# Editing a nanobody against a DUF2513 protein

The target is a DUF2513 domain-containing protein from *Nitrospira*.

Target sequence: MTMSIAIDRAHIQRVLTALRERGTRCPLESIEGLCSDLTTDQIFLAVDYLTRKGQVCLTLDTDRNYWVQA

Starting nanobody, numbered sequentially rather than by an antibody scheme: QVQLVESGGALVQPGGSLRLSCAASGFTSDNYIVRWYRQAPGKEREWVAAIWLVKSRTTYEDSVKGRFTISRDDARNTVYLQMNSLKPEDTAVYYCAAMRVYLPDEPLEGPQYDHWGQGTQVTVSS

Co-folded model of the target and the binder:
């Protein structure tokens, strides 16, 4: 077992599910509408975690806005 | 390549303050997310705060909101964690980590992994 990071797995799964259902890349700010039950901090934590686990891809566009895709 | 060095850990009394530094080398642009984690003995490493360097977006774990502030040096690749109103439960080894975000038109074959420092000990005790 590798060392794990303590996080709220329900929030992680909620965000991952929403991104998978979308099927296309999503502006980071739009996740608030997909997951209206989560705060901005909870969403950012989830996206950060999912990116580091390789379950989503986090990119920047030319206007320096973030995009997320599962 | 990317290397991170934490510093600033010390022994302090409850209610005290400390500023931790995460000095990064090898950043060629600001497309990184830098995080602080901490790990107390016998516990899982937990997330504390993050700064998304592009547009300087910050996030905090609930138990540190209002007490800790993550920031960056405008002129250097250094990220700080200002820790105020310290409590015994903040006692831990603090680690910084950085992950690169893909740029437009960048091949998605490069590493998108955490780079970790060695950690710095913070002890809050009377």
């Amino acid at each position: 077992m590798t060392m794990s990071i303590a996080i709220d797995r329900a929030h992680i799964q909620r965000v991952l599910t929403a991104l998978r259902e979308r099927g296309t890349r999503c502006p980071l700010e739009s996740i608030e509408g997909l997951c209206s039950d989560l705060t901005t901090d909870q969403i950012f934590l989830a996206v950060d975690y999912l990116t580091r686990k390789g379950q989503v891809c986090l990119t920047l566009d030319t206007d320096r806005n973030y995009w997320v895709q599962a | 390549q990317v290397q991170l060095v934490e510093s600033g850990g010390a022994l302090v009394q409850p209610g005290g303050s400390l500023r931790l530094s995460c000095a990064a080398s090898g950043f060629t642009s600001d497309n990184y997310i830098v995080r602080w984690y901490r790990q107390a003995p016998g516990k899982e490493r937990e997330w504390v705060a993050a700064i998304w360097l592009v547009k300087s977006r910050t996030t905090y774990e609930d138990s540190v909101k209002g007490r800790f502030t993550i920031s960056r040096d405008d002129a250097r690749n250094t990220v700080y964690l200002q820790m105020n109103s310290l409590k015994p439960e903040d006692t831990a080894v603090y680690y910084c980590a950085a992950m690169r975000v893909y740029l437009p038109d960048e091949p998605l074959e490069g590493p998108q992994y955490d780079h970790w420092g060695q950690g710095t000990q913070v002890t809050v005790s009377s």

All structures and binding effects here were predicted from computer-generated complexes, not measured.

## Round 1: Y102P and P104F

Per the predictions, Y102P and P104F in CDR3 appeared to be about neutral. Pro102 gave up the tyrosine's packing against target Cys57 and Thr59 but kept its backbone hydrogen bond with target Leu60. The larger Phe104 reached target Arg25, Thr59 and Trp67 and formed its own backbone bond with Leu60. Elsewhere, binder Lys65 lost its salt bridge to target Asp41. Gains and losses may have cancelled, and the starting sequence remained the working design.

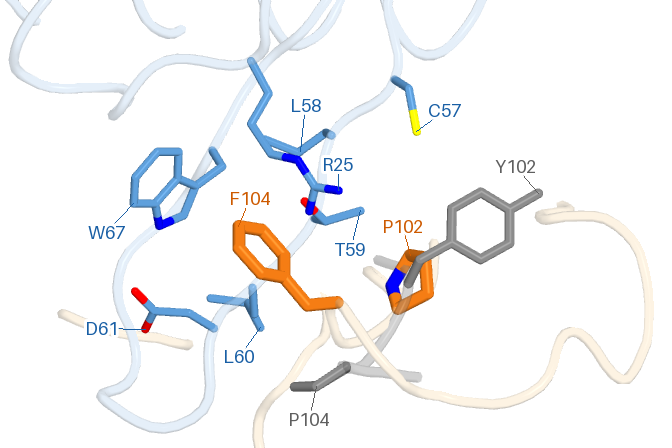
P104F and Y102P near target Arg25, Cys57, Thr59, Leu60 and Trp67, with old side chains in gray, new ones in orange and target residues in blue. Each close-up shows one of several predicted models, with close polar atoms joined by dashes; the text follows the consensus of the predictions, so the two can differ.

## Round 2: I33R and R35E

Once I33R and R35E were in CDR1, predicted affinity was far lower. Binder Arg35 had formed a salt bridge with target Asp48, despite lying near the like charge of target Arg52, while Ile33 had only grazed the target. Glutamate at 35 might repel Asp48, but the variant could not be placed reliably, so neither edit could be singled out. Both were discarded.

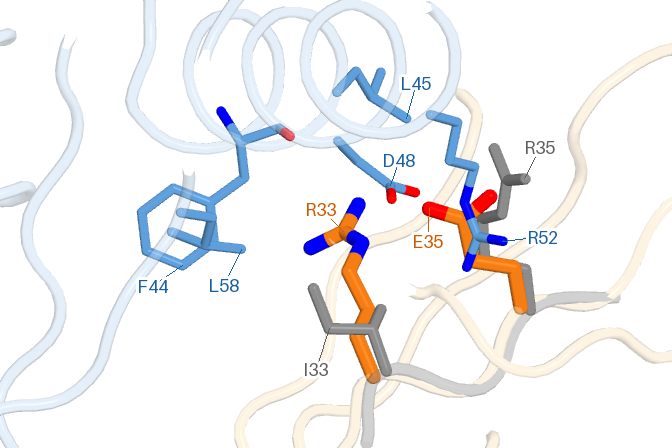
R35E and I33R, overlaid on the earlier design's pose, near target Asp48, Arg52 and Leu58.

## Round 3: V54R and R57K

When V54R and R57K were introduced in CDR2, the computed verdict for binding was severe impairment. Binder Val54 had nestled against target Leu60, Arg64 and Tyr66, and binder Arg57 had paired with target Glu29 while resting on Phe44. A long, positive side chain at 54 could crowd its site and repel Arg64, although no dependable structure emerged to show this. The working design stayed as it was.

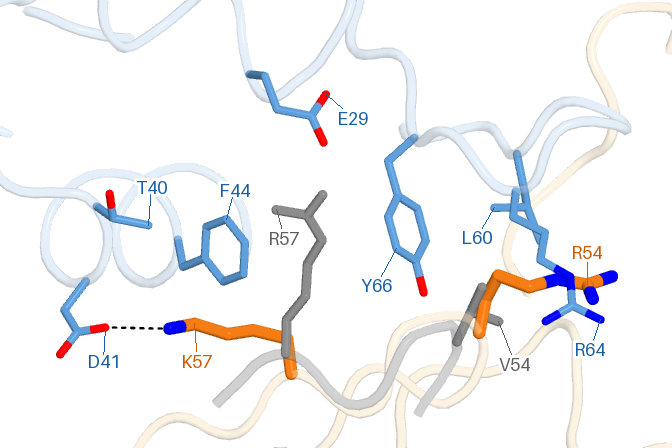
V54R and R57K with target Glu29, Phe44, Leu60, Arg64 and Tyr66.

## Round 4: D30R, M99V and Y102G

Introducing D30R in CDR1 with M99V and Y102G in CDR3 gave a steep decline in predicted binding. At binder position 30, a salt bridge with target Arg64 became a meeting of two positive charges. The shorter Val99 lost methionine's contacts with target Thr51 and Arg52, and Gly102 retained only the backbone bond to target Leu60. Each edit removed an interaction, so all may have contributed, and none was kept.

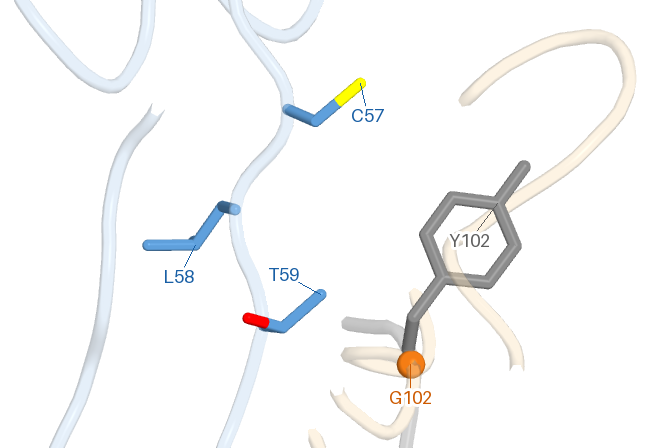
Y102G beside target Cys57, Leu58 and Thr59.

## Round 5: W52Q, V54M and L108F

In the modelling, W52Q and V54M in CDR2 with L108F in CDR3 appeared to compromise binding badly. Binder Trp52 had covered a hydrophobic patch formed by target Leu28, Phe44, Val47, Leu58 and Tyr66, which a smaller, polar glutamine would probably fill poorly. The other edits altered side chains that had met target Leu60, Arg64, Tyr66 and Cys57. With the variant's position uncertain, the effects could not be separated, and it was dropped.

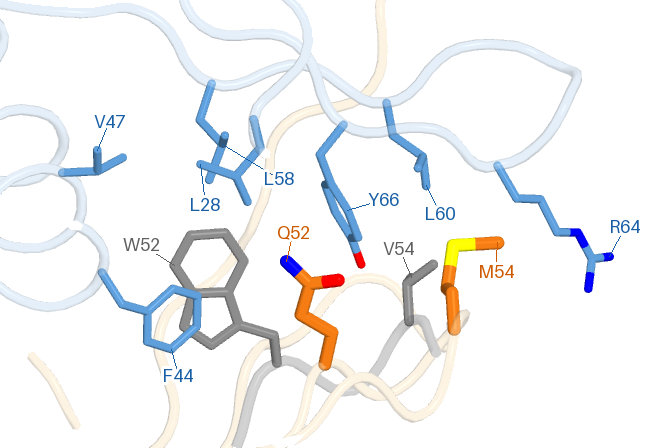
W52Q and V54M among target Leu28, Phe44, Val47, Leu58, Leu60 and Tyr66.

## Round 6: W52V and K55T

With W52V and K55T in CDR2, affinity was expected to be much lower. Valine is hydrophobic but offers far less surface than tryptophan, which suggested that size matters at binder position 52. However, threonine also replaced the lysine that had hydrogen-bonded to target Asn65, and no trustworthy complex was obtained. Neither edit was carried forward.

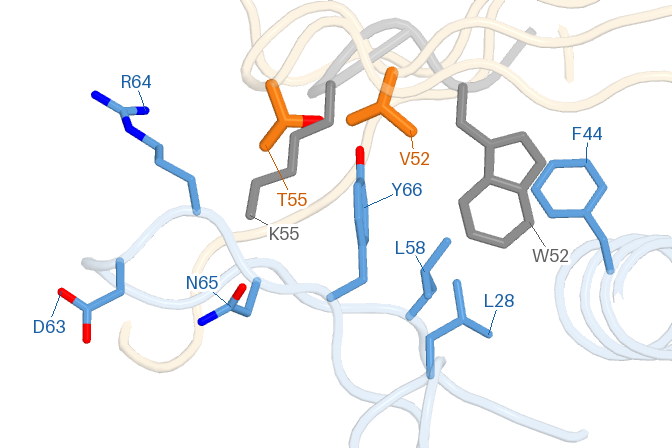
W52V and K55T near target Leu28, Phe44, Leu58, Asn65 and Tyr66.

## Round 7: N31R and D114Y

For N31R in CDR1 and D114Y in CDR3, the predicted verdict was a large loss of binding. Binder Asp114 had formed a salt bridge with target Arg52, which an uncharged tyrosine cannot reproduce. Binder Asn31 had lightly brushed target Leu60, an unpromising neighbour for arginine's charge. Either change could have been responsible, since the new contacts could not be modelled with confidence. The starting sequence was retained.

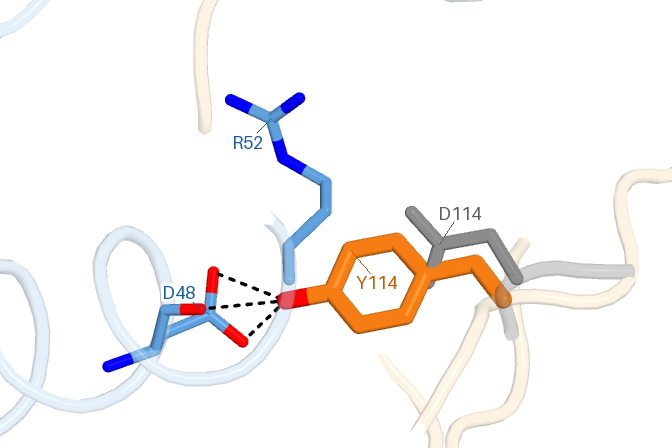
D114Y with target Asp48 and Arg52.

## Round 8: K55Q and Y102R

Introducing K55Q in CDR2 and Y102R in CDR3 brought an improvement in predicted binding. Gln55 kept the hydrogen bond to target Asn65 and added one to the backbone of target Arg64. Arg102 lost the tyrosine's packing but preserved the backbone bond with target Leu60.

Neighbours adjusted too: binder Arg57 settled against target Leu28 and Tyr66, and binder Leu103 against Leu60. These gains may have outweighed the losses, which included a hydrogen bond from binder Gln112. The variant became the working design.

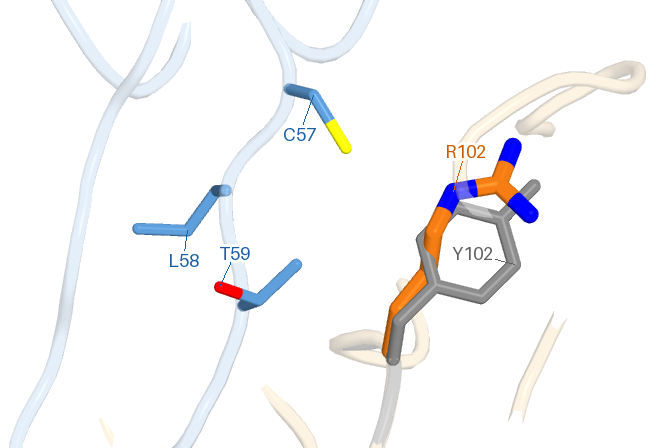
Y102R beside target Cys57, Leu58 and Thr59.

## Round 9: S29D, Q55K and T59L

Per the calculations, S29D in CDR1 with Q55K and T59L in CDR2 appeared to boost binding. Asp29, like the serine before it, made no lasting contact, and the restored Lys55 kept both of glutamine's hydrogen bonds. The clearest change was at binder position 59, where threonine had touched target Asp41 and Phe44 and leucine now lay along Phe44, Leu45 and Asp48 of the same helix.

The nanobody shifted, its Trp52 gaining a hydrogen bond to target Asp48 and its Trp47 reaching target Arg52, while its Arg57 let go of target Glu29. Better hydrophobic coverage of the helix was a plausible explanation, though T59L was not tested alone. All three edits entered the working design.

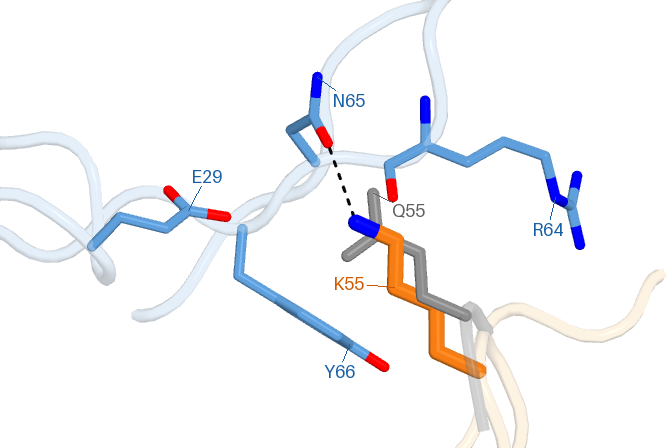
Q55K near target Glu29, Arg64, Asn65 and Tyr66.

## Round 10: A50N and R57V

Once A50N and R57V were in CDR2, computed affinity fell sharply. Asn50 formed a hydrogen bond to target Asp48, which alanine had scarcely reached, and Val57 rested on target Phe44 as arginine had. The contacts did not explain the loss, a reminder that an extra hydrogen bond guarantees nothing. The pair was set aside.

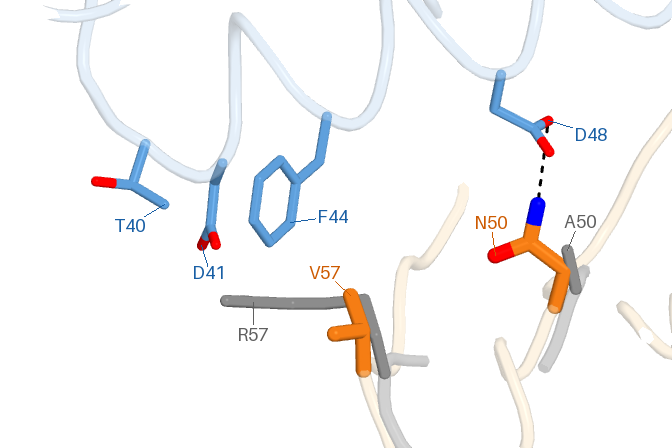
R57V and A50N with target Thr40, Asp41, Phe44 and Asp48.

## Round 11: R57K and P107A

When R57K in CDR2 and P107A in CDR3 were introduced, the modelled verdict for binding was improvement. Lys57 stayed against target Phe44 and added a salt bridge with target Asp41, a natural fit for a hydrocarbon stem with a positive tip. Ala107 just grazed target Cys57 and Thr59, while binder Pro104 withdrew from target Leu60 and Asp61.

The salt bridge may have helped, as may freeing the loop of a proline. R57K had also appeared in round 3, so that loss probably reflected V54R or the earlier pose. Both edits joined the working design.

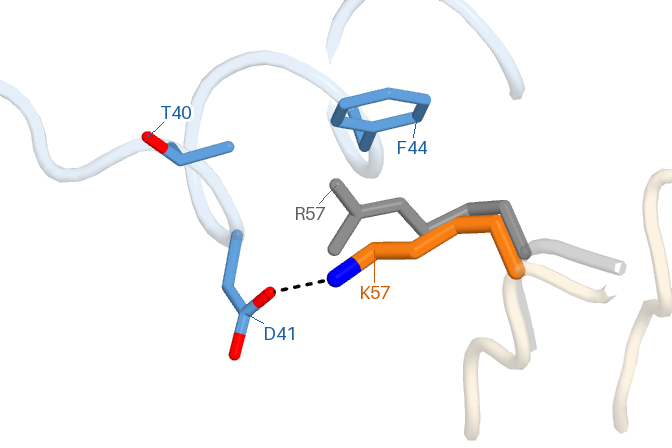
R57K beside target Thr40, Asp41 and Phe44.

## Round 12: M99L, R102L and P104N

Introducing M99L, R102L and P104N in CDR3 produced no real shift in predicted binding. Leu99 loosened the contact with target Thr51, and Leu102 kept the backbone bond to target Leu60. Asn104 gained hydrogen bonds with target Thr59 and Leu60 and reached Trp67, but binder Val101 lost contact with target Tyr66. As in round 1, the loop seemed to trade one interaction for another, and the working design was unchanged.

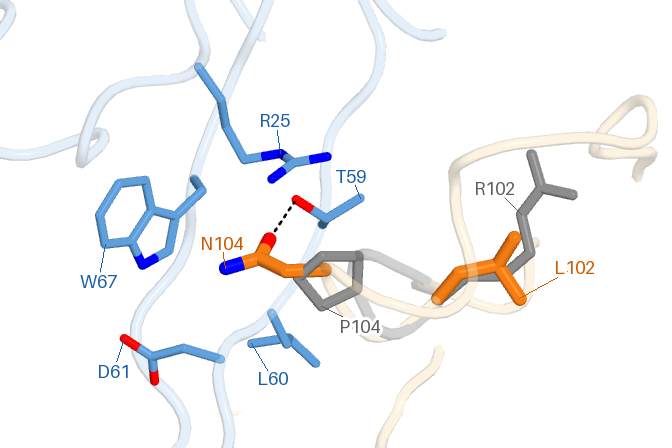
P104N and R102L near target Arg25, Thr59, Leu60, Asp61 and Trp67.

## Round 13: D30K, R35Y and A107L

According to the predictions, D30K and R35Y in CDR1 with A107L in CDR3 appeared to compromise binding. Tyr35 removed a positive charge near target Arg52, but exchanged the salt bridge to target Asp48 for a hydrogen bond. Lys30 lost a faint contact with target Arg64, and binder Asp62 parted from target Ser4 and Ile5. Closer packing of Leu107 against target Cys57 and Thr59 apparently did not compensate. The edits were not adopted.

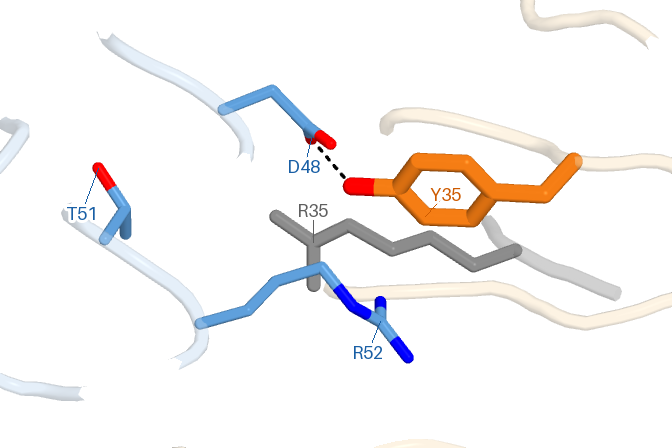
R35Y with target Asp48, Thr51 and Arg52.

## Round 14: L59T and R102W

With L59T in CDR2 and R102W in CDR3, expected affinity was far lower. Thr59 returned to target Asp41 and Phe44, leaving Leu45 and Asp48. The nanobody moved, and two gains from round 9 vanished: binder Trp47's contact with target Arg52 and binder Trp52's hydrogen bond to Asp48. This reversal suggested that Leu59 supported the favored pose. Trp102 kept the usual backbone bond, but a cost from its bulk could not be excluded. The working design stood.

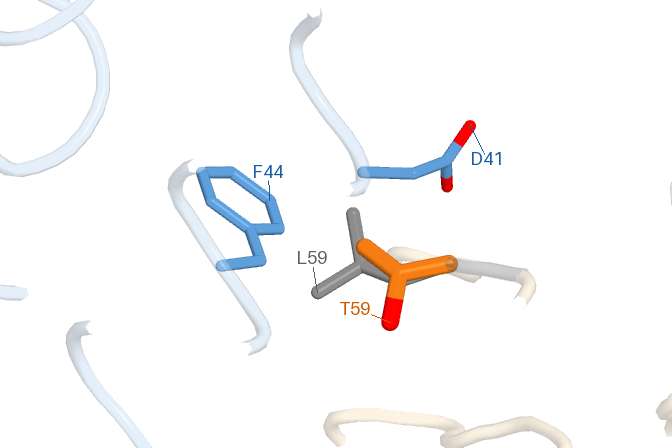
L59T near target Asp41 and Phe44, with the old binder superimposed on the new pose.

## Round 15: W52F, L59T and R102P

For W52F and L59T in CDR2 with R102P in CDR3, the computed verdict was greatly impaired binding. Of the broad target patch that tryptophan had covered, Phe52 reached only Tyr66. Thr59 again left target Leu45 and Asp48, the pose changed, and binder Lys57 lost its salt bridge with target Asp41. Pro102 kept its backbone bond and had been tolerated in round 1, making the CDR2 edits the likelier causes. The variant was discarded.

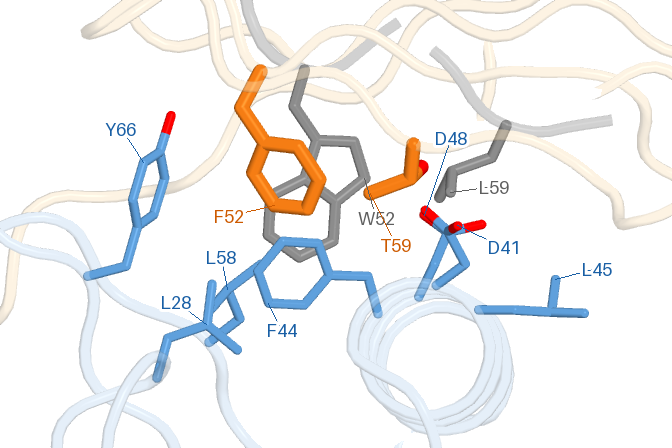
W52F and L59T among target Leu28, Asp41, Phe44, Leu45, Asp48 and Tyr66.

## Round 16: N31Y, R35H and W52M

Introducing N31Y and R35H in CDR1 with W52M in CDR2 led to a large decline in predicted binding. Tyr31 still lay against target Leu60. His35 hydrogen-bonded to target Asp48 and Arg52 but formed no salt bridge, and Met52 lost touch with target Val47, Asp48 and Leu58. As the nanobody repositioned, its Lys57 also left target Asp41 and Phe44. Disturbing several central contacts at once probably accounted for the result, and the edits were not kept.

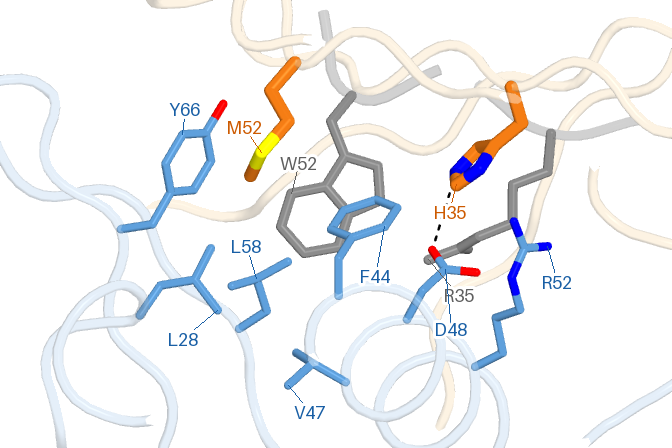
W52M and R35H near target Leu28, Phe44, Val47, Asp48, Arg52, Leu58 and Tyr66.

## The best design and what the target wants

The working design from round 11 was the best overall, with a confidently modelled interface and far better predicted binding than the start. It carried S29D, R57K, T59L, Y102R and P107A.

Final sequence: QVQLVESGGALVQPGGSLRLSCAASGFTDDNYIVRWYRQAPGKEREWVAAIWLVKSKTLYEDSVKGRFTISRDDARNTVYLQMNSLKPEDTAVYYCAAMRVRLPDEALEGPQYDHWGQGTQVTVSS

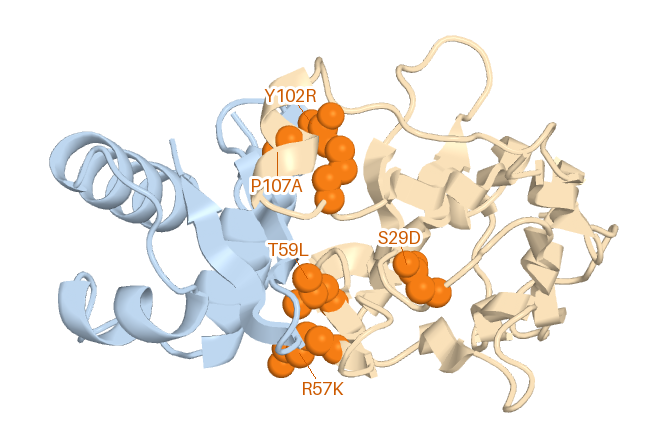
The whole final complex, with the target in pale blue, the binder in pale orange and side chains that differ from the start as orange spheres.

The predictions favored a hydrophobic core built on CDR2. Binder Trp52 spanned target Leu28, Phe44, Val47, Leu58 and Tyr66 while hydrogen-bonding to Asp48. Every variant replacing it fared far worse, though each carried other edits too. Beside it, the preferred binder residues were a compact Val54 against target Leu60, Arg64 and Tyr66, and Leu59 with framework Trp47 along the target helix bearing Leu45.

They also favored positive side chains facing that helix's acids, with binder Arg35 paired to target Asp48 and binder Lys57 to target Asp41. In CDR3, Val101 supplied hydrophobic packing along the target strand from Leu58 to Leu60. Binder position 102 bonded to that strand through its backbone whichever side chain was tried, and positions 102 and 104 both showed room for variation.

On this computed evidence, a designer should avoid shrinking binder Trp52, returning position 59 to threonine, removing the positive charge at 35 or 57, and placing arginine at 30 or 54 beside target Arg64.